# Side-chain replacements in a minibinder against an Activator of Hsp90 ATPase homologue 1/2-like protein

Target sequence: MTTTDFTLTLTTKRTPMEVFNAITNVRGWWSGYYSEVIEGSTREPDDEFVFRAGDGAHYSKQKLVEVIPNKRLVWLITEAELTFVEEKHEWTGTRIIFDISEKAGNTELVFTHEGLNPDFQCFDACAPAWTQYLRNKLLPLIDNTNRMSSNC

Starting binder sequence: SQEEAEYYLSLFDEEVEEAKEHHPDDAEEFEEIAEAFRKFIQRNADKLSPEKFEAAFRFFYLMFLNFLRERQ

Backbone model:
């Protein structure tokens, strides 16, 4: 088994700007499954937010450390505690990366959780949870951006 | 422990088989969640306290329930 960081690619007809705007609406897609609470700001460089889910199963704090408008977002995990594993801090220092590009008339979004690999105790829980959020919450949010574009 | 791992695996398998009977068109997705839980349990069997096994079971069970809700 090769050790690689979790990654997932999504494709949409929406523009890079519409994808970028949906991603920054973190409350719109990183929610709806585990009684999630998000506290903080999620749009500007150096913004920080706390994510809590599952009645204490997951705590993490993210800092927006890289923004290239319509192309790239990087959230650094500055604190984490996942209580269902013994290595409960293993998310700390990892990065949540969104890369947006255009291919053949479509927009491609590559999601990478840099550092989250099969050697992590939480990988087999975290990878399918990411897949569920990205495919079932983020992609629909992106594809319904007509409701999200009113403030352009 | 291995005994705790086997217990939680059997509980989860029962839920998956019941869901496949009621929602056969979604059986592949149910099996994907079950395989992820099996891998988690097998990989961590020697490393986790009983409380951690229970917490992981609850997390995977909620993941499973959330998928079912989207199919209704």
């Amino acid at each position: 088994m090769t050790t690689t960081d979790f990654t997932l690619t999504l494709t949409t007809k929406r523009t890079p700007m519409e994808v970028f705007n949906a991603i920054t609406n973190v409350r719109g897609w990183w929610s709806g499954y585990y009684s999630e609470v998000i506290e903080g700001s999620t749009r500007e460089p150096d913004d920080e937010f706390v994510f809590r889910a599952g009645d204490g199963a997951h705590y993490s704090k993210q800092k927006l450390v890289e923004v290239i408008p319509n192309k790239r977002l990087v959230w650094l995990i500055t604190e984490a505690e996942l209580t269902f594993v013994e290595e409960k801090h293993e998310w700390t220092g990892t990065r949540i990366i969104f890369d947006i590009s255009e291919k053949a008339g479509n927009t491609e979004l590559v999601f990478t959780h840099e550092g989250l690999n099969p050697d992590f105790q939480c990988f087999d829980a975290c990878a399918p949870a990411w897949t569920q959020y990205l495919r079932n919450k983020l992609l629909p949010l992106i594809d319904n951006t007509n409701r999200m574009s009113s403030n352009c | 422990s291995q005994e705790e791992a086997e217990y939680y695996l059997s509980l989860f398998d029962e839920e998956v088989e019941e869901a496949k009977e009621h929602h056969p068109d979604d059986a592949e997705e149910f099996e994907e969640i079950a395989e992820a839980f099996r891998k988690f349990i097998q990989r961590n069997a020697d490393k986790l306290s009983p409380e951690k096994f229970e917490a992981a079971f609850r997390f995977f069970y909620l993941m499973f329930l959330n998928f079912l809700r989207e199919r209704q």

The target is an Activator of Hsp90 ATPase homologue 1/2-like C-terminal domain-containing protein from the Bacteroidota/Chlorobiota group. Its site combines loops bearing Tyr33 and Tyr34, Thr83 to Glu86, and Pro118 to Gln121 with a helical surface running from Asp124 to Asn136. The 72-residue binder meets it with helix 2, helix 3 and the loop between them.

All structures and outcomes here are predicted by computation, and none is measured. Each design is made from, and compared with, the best one so far, called the reference, which is initially the starting binder.

## Design 1: K47V + F59R

K47V + F59R is expected to hurt binding. Binder position 47 only grazes the target with either side chain. Binder Phe59 rests against target Tyr34, Ala125 and Ala129, whereas arginine reaches Phe84 instead. Lost nonpolar packing is the likely cause, although the replacements are not tested separately.

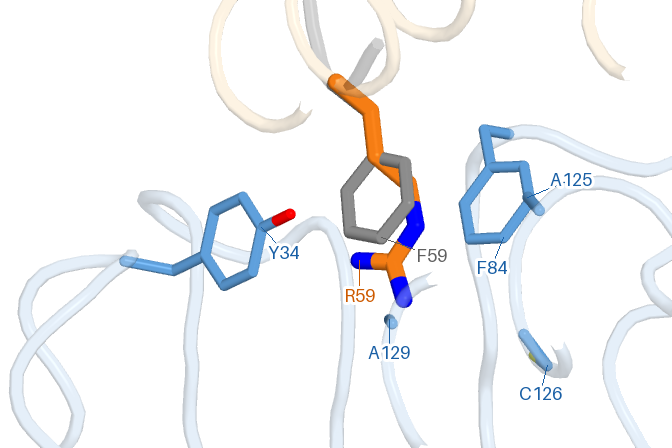
F59R, with the old side chain gray, the new one orange, and target residues including Tyr34, Phe84, Ala125 and Ala129 blue. In every panel, a dashed line is a polar contact in that particular model; the text follows the consensus of the predictions, so the two can differ.

## Design 2: F60R + M63L

F60R + M63L gives a far poorer predicted binder. In the reference, binder Phe60 lies against target Asp124 and Ala125, and binder Met63 against Pro128 and Ala129. The variant cannot be placed reliably, so its contacts are unknown. Arginine may suit this largely nonpolar stretch poorly, but either replacement could be responsible.

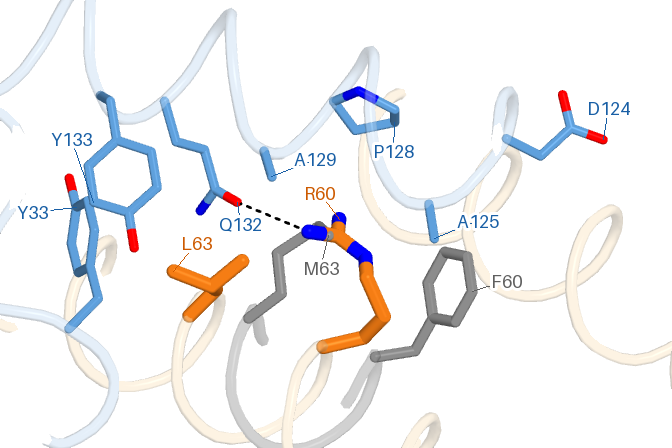
F60R + M63L beside target Asp124, Ala125, Pro128, Ala129 and Gln132.

## Design 3: R43E

With R43E, the design is predicted to bind much more weakly. Binder Arg43 forms a salt bridge with target Asp124 and a hydrogen bond to the Pro118 backbone. No dependable complex emerges with glutamate, which cannot donate that bond and would probably repel Asp124.

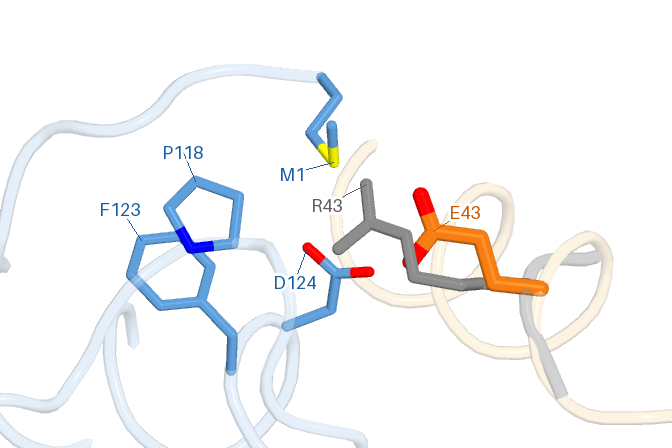
R43E near target Pro118, Phe123 and Asp124.

## Design 4: F60Q

F60Q is far inferior by the score. It removes the binder ring that covers target Asp124 and Ala125, and the binder's placement becomes uncertain. This single replacement shows that Phe60 matters to the prediction, plausibly because a flexible, polar amide cannot supply its broad hydrophobic surface.

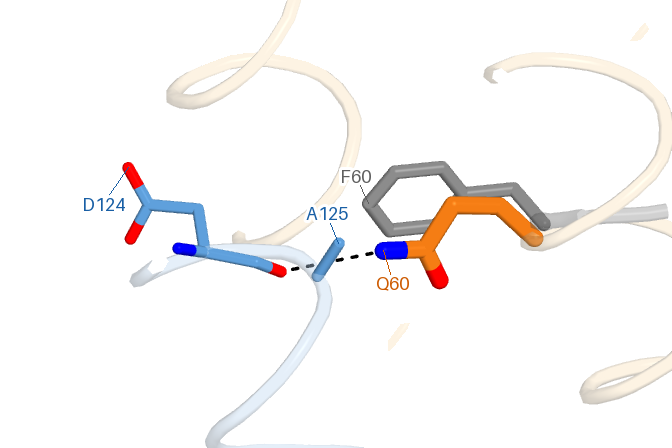
F60Q with target Asp124 and Ala125.

## Design 5: K52N + F60H

The pair K52N + F60H is predicted to bind far worse. In the reference, binder Lys52 lies along target Phe84, Val85 and Glu86 and hydrogen-bonds to the backbone of Thr83 and Val85. The variant yields no trustworthy contacts. Asparagine may be too short for those bonds, and histidine is more polar than binder Phe60, but the effects cannot be separated.

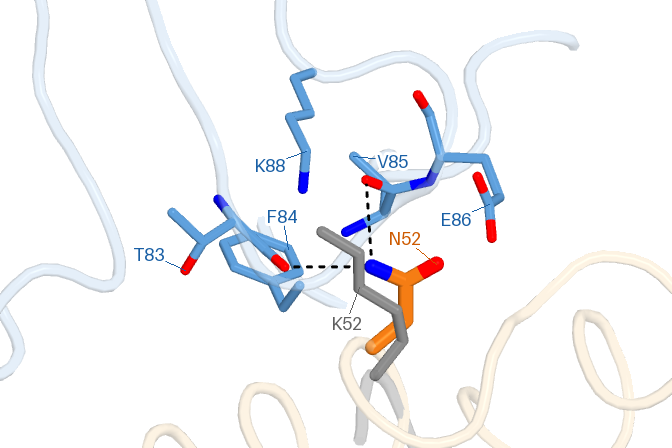
K52N alongside target Thr83, Phe84, Val85 and Glu86.

## Design 6: A56R + F59I

A56R + F59I is expected to hurt greatly. Binder Ala56 sits just within reach of target Phe84, so arginine may crowd the interface, while isoleucine at 59 removes the ring that meets target Tyr34. Both explanations are tentative, since the variant has no reliable binding geometry.

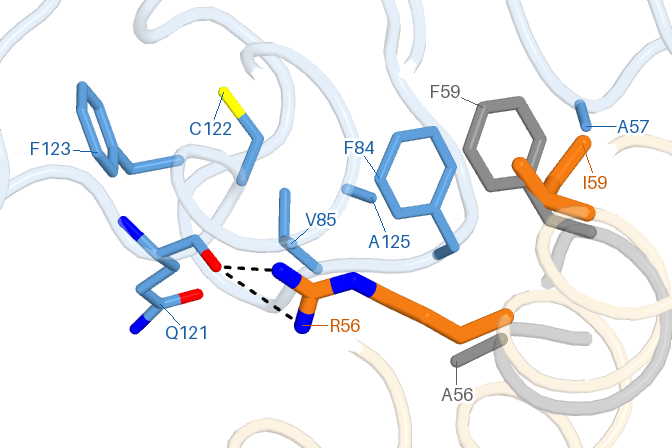
A56R + F59I among target Phe84, Val85, Gln121 and Ala125.

## Design 7: E4L + R43K

E4L + R43K is predicted to bind much more tightly and becomes the reference. Binder Lys43 keeps arginine's salt bridge to target Asp124 and its hydrogen bond to the Pro118 backbone, and adds a bond to the Phe120 backbone and packing against Gln121. Its compact ammonium group may fit this loop more closely. Binder position 4, in helix 1, has no consistent target contact before or after, though an indirect contribution cannot be excluded.

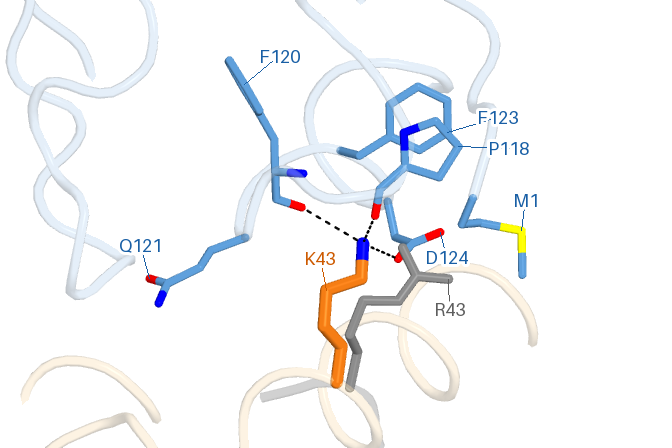
R43K with target Pro118, Phe120, Gln121 and Asp124.

## Design 8: K39R

K39R leaves predicted binding about the same and is not kept. Binder Lys39 already touches target Asp124, and arginine adds a salt bridge to it. The bridge may offer little because binder Lys43 already pairs with that carboxylate.

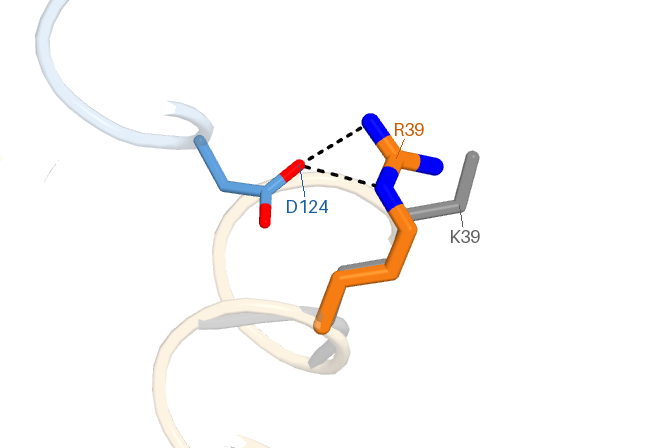
K39R next to target Asp124.

## Design 9: K52V

By the score, K52V is level with the reference, which stays unchanged. Valine gives up the hydrogen bonds to the target Thr83 and Val85 backbone but lies against Phe84, Val85 and Glu86. Binder Ser49 gains hydrogen bonds to target Glu86, while binder Phe40 loses contact with Phe84. The gains and losses appear to cancel.

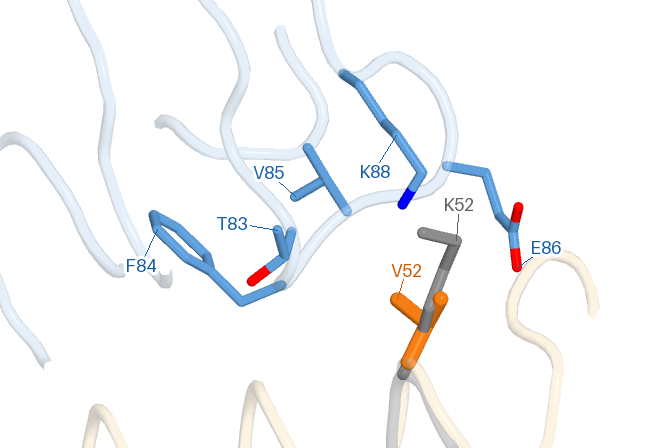
K52V beside target Thr83, Phe84, Val85 and Glu86.

## Design 10: K52Y + A56V

K52Y + A56V makes a poorer predicted binder. Binder Tyr52 touches only target Thr83, without lysine's backbone bonds or its packing on Phe84 and Val85. Binder Val56 meets target Phe84 more fully than alanine, but binder Leu48 parts from Val85. The added bulk may unsettle the fit along this target loop.

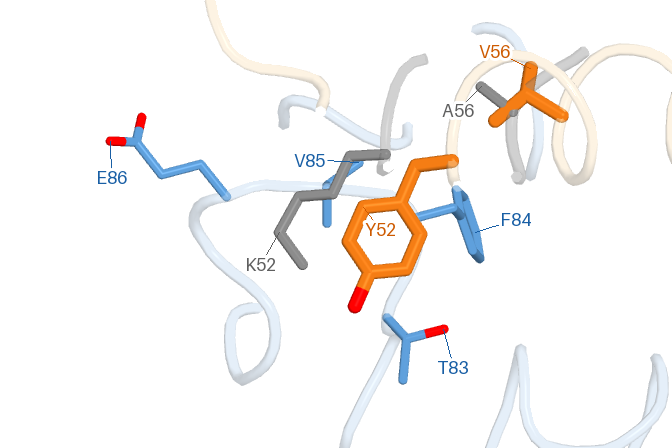
K52Y + A56V with target Thr83, Phe84, Val85 and Glu86.

## Design 11: F40Y + K43S

Together, F40Y + K43S are expected to hurt severely. Binder Phe40 normally rests on target Phe84 and Val85, where a hydroxyl may be unwelcome, and serine is probably too short for the bonds made by binder Lys43. The modelled complex is too uncertain to confirm either idea.

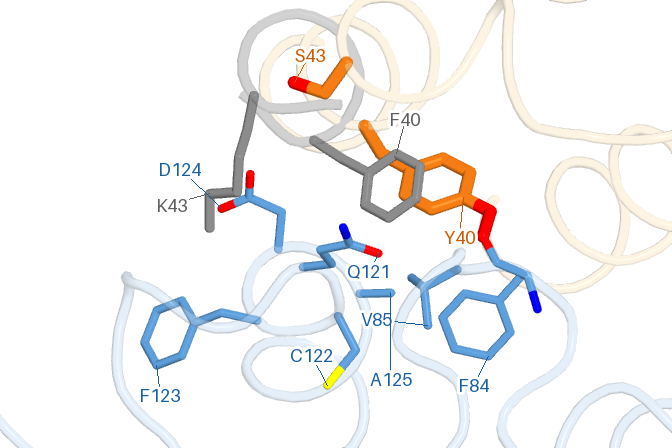
F40Y + K43S near target Phe84, Val85, Gln121 and Asp124.

## Design 12: K43S + N66I

K43S + N66I is predicted to bind far more weakly. Besides removing the charge that pairs with target Asp124, it removes the amide of binder Asn66, which hydrogen-bonds to the target Tyr33 backbone. Losing polar contacts at both places could explain the result, although no credible arrangement of the variant is available.

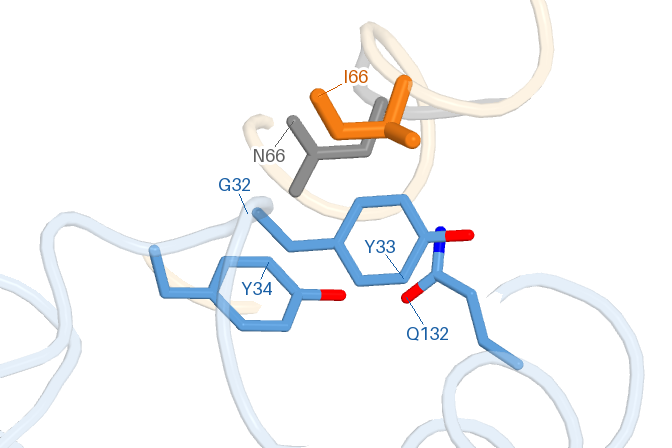
N66I with target Gly32, Tyr33, Tyr34 and Gln132.

## Design 13: L48F

L48F produces a much poorer predicted binder. In the binder's loop, Leu48 touches target Val85, and phenylalanine reaches Phe84 as well. However, binder Lys52 loses its packing on both and its hydrogen bond to the Val85 backbone. The larger ring seems to gain contact at its neighbor's expense.

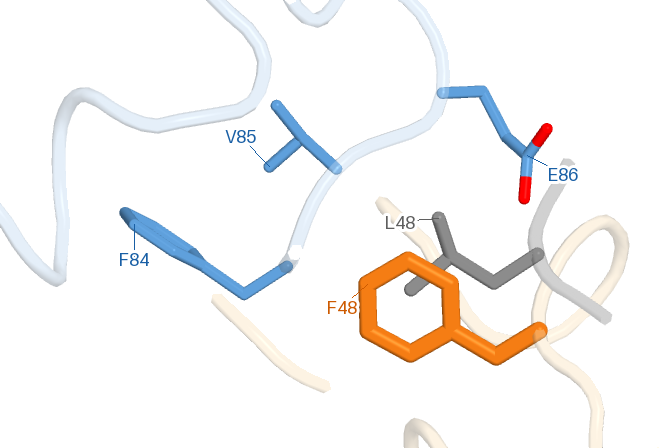
L48F beside target Phe84, Val85 and Glu86.

## Design 14: N44S + A56I

N44S + A56I is greatly inferior by the score. Serine loses the hydrogen bond from binder Asn44 to the target Gln121 backbone. Binder Ile56 packs against target Phe84, but binder Lys43 lets go of Phe120 and Gln121, and binder Leu48 of Val85. Either replacement might loosen the hold on these target loops.

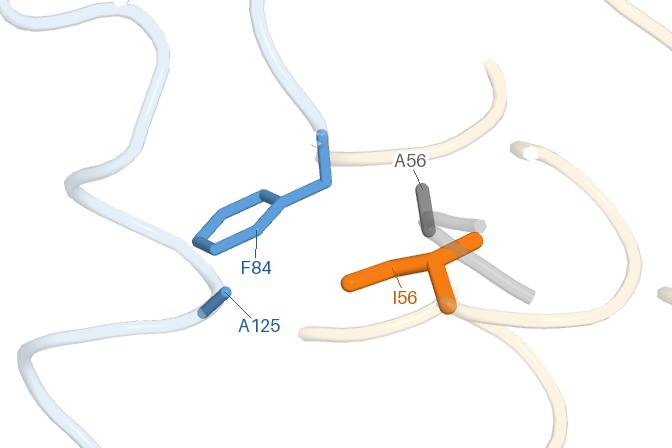
A56I with target Phe84 and Ala125.

## Design 15: K39R + K43S

With K39R + K43S, the design is predicted to bind worse. Binder Arg39 forms a salt bridge with target Asp124, while binder Ser43 makes no lasting contact. Pairing with Asp124 from another position apparently cannot replace lysine's additional contacts with target Pro118, Phe120 and Gln121.

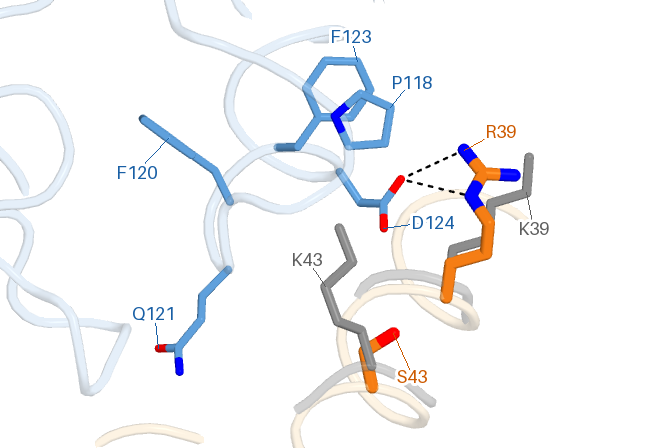
K39R + K43S near target Pro118, Phe120, Gln121 and Asp124.

## Design 16: K43I + F60Y

K43I + F60Y is predicted to bind far worse. Isoleucine cannot make the polar bonds of binder Lys43, and tyrosine adds a hydroxyl to the ring facing target Asp124 and Ala125. The variant's placement is unreliable, and the effect of tyrosine alone remains unknown.

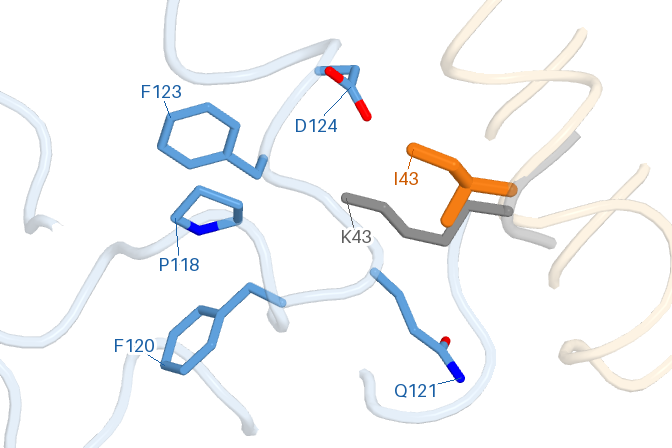
K43I, overlaid on the earlier design's pose, with target Pro118, Phe120, Gln121 and Asp124.

## Design 17: M63W

M63W is expected to hurt substantially. Tryptophan keeps methionine's contacts with target Pro128 and Ala129, adds packing on Tyr34 and Gln132, and hydrogen-bonds to Gln132. Binder Ser49 also gains bonds to target Glu86. Against this, binder Lys43 loses its packing on Gln121, binder Phe60 its packing on Asp124, and binder Glu70 its bond to Tyr33. The bulky indole may shift the interface, though the contacts do not fully explain so large a decline.

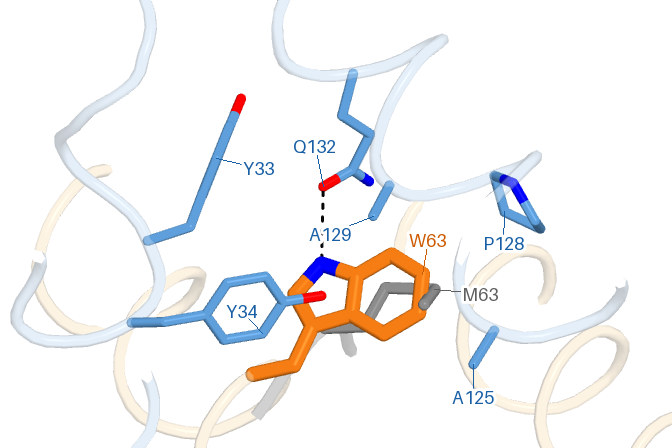
M63W among target Tyr34, Pro128, Ala129 and Gln132.

## Design 18: L62Q

L62Q gives a better predicted binder and is carried forward. Both leucine and glutamine lie against target Tyr34, so the contacts do not explain the gain. A polar side chain may be more comfortable here if the position is partly exposed to water.

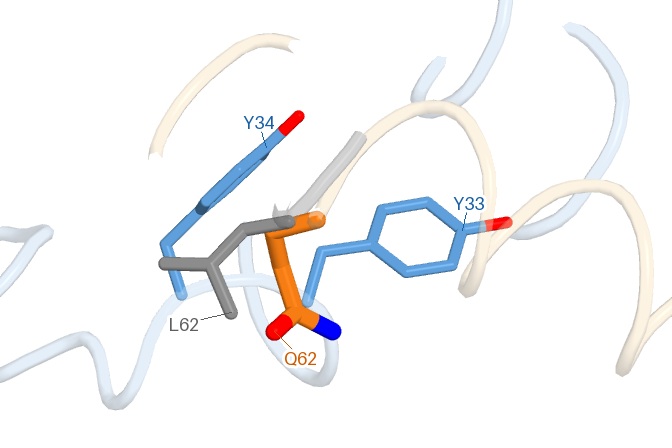
L62Q beside target Tyr33 and Tyr34.

## Design 19: K52Q + A55I

K52Q + A55I is expected to help, and both replacements are kept. In the current reference, binder Lys52 hydrogen-bonds only to the target Thr83 backbone. Glutamine bonds to the backbone of both Thr83 and Val85, keeping contact with Phe84 but no longer packing on Val85. Binder Ile55 rests on target Phe84, which alanine only brushes. Either change could account for the gain.

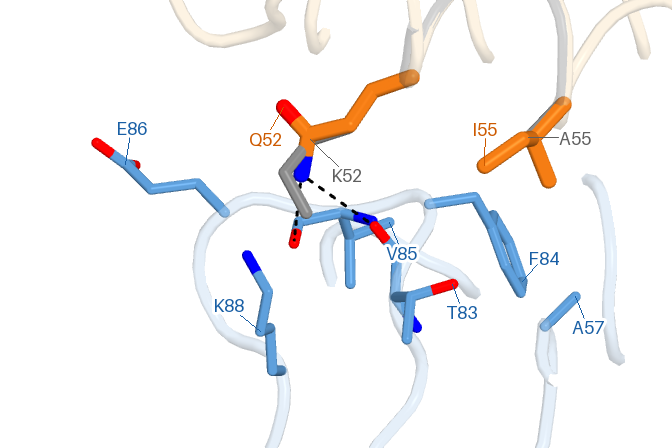
K52Q + A55I with target Thr83, Phe84, Val85 and Glu86.

## The best design

Design 19 is the best overall. It carries E4L + R43K + K52Q + A55I + L62Q, is far superior to the starting binder by the score, and has a confidently predicted interface.

Final binder sequence: SQELAEYYLSLFDEEVEEAKEHHPDDAEEFEEIAEAFRKFIQKNADKLSPEQFEIAFRFFYQMFLNFLRERQ

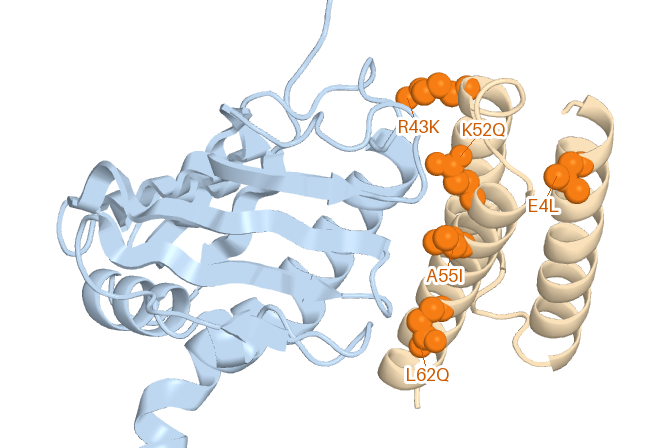
The final complex, with the target pale blue, the binder pale orange and the side chains that differ from the start as orange spheres.

## What the target wants from a binder

The predictions favor a hydrophobic center. Binder Phe40, Leu48 and Ile55 cover the target's Phe84 and Val85 patch, while binder Phe59, Phe60 and Met63 span target Tyr34 and the surface from Asp124 to Ala129. Single replacements support keeping Leu48, Phe60 and Met63, whereas evidence for the others comes from pairs.

Around that center, they favor side chains that donate hydrogen bonds to the target's loop backbones. Binder position 43 does best with a long, positive side chain that also pairs with target Asp124, and the best design has lysine there. Binder Asn44 and Gln52 supply further backbone bonds, although valine is tolerated at 52. Glutamine is preferred to leucine at 62, and binder Asn66, Arg69 and Glu70 meet the site's edge around target Gly32, Tyr33 and Lys137.

The predictions disfavor an acidic residue at binder position 43, glutamine at 60, and bulky aromatics at 48 or 63. Designs that remove the charge at 43, enlarge Ala56 or replace Phe59 also fare worse, though always with a second replacement present. An added contact is therefore best judged together with what the rest of the interface loses.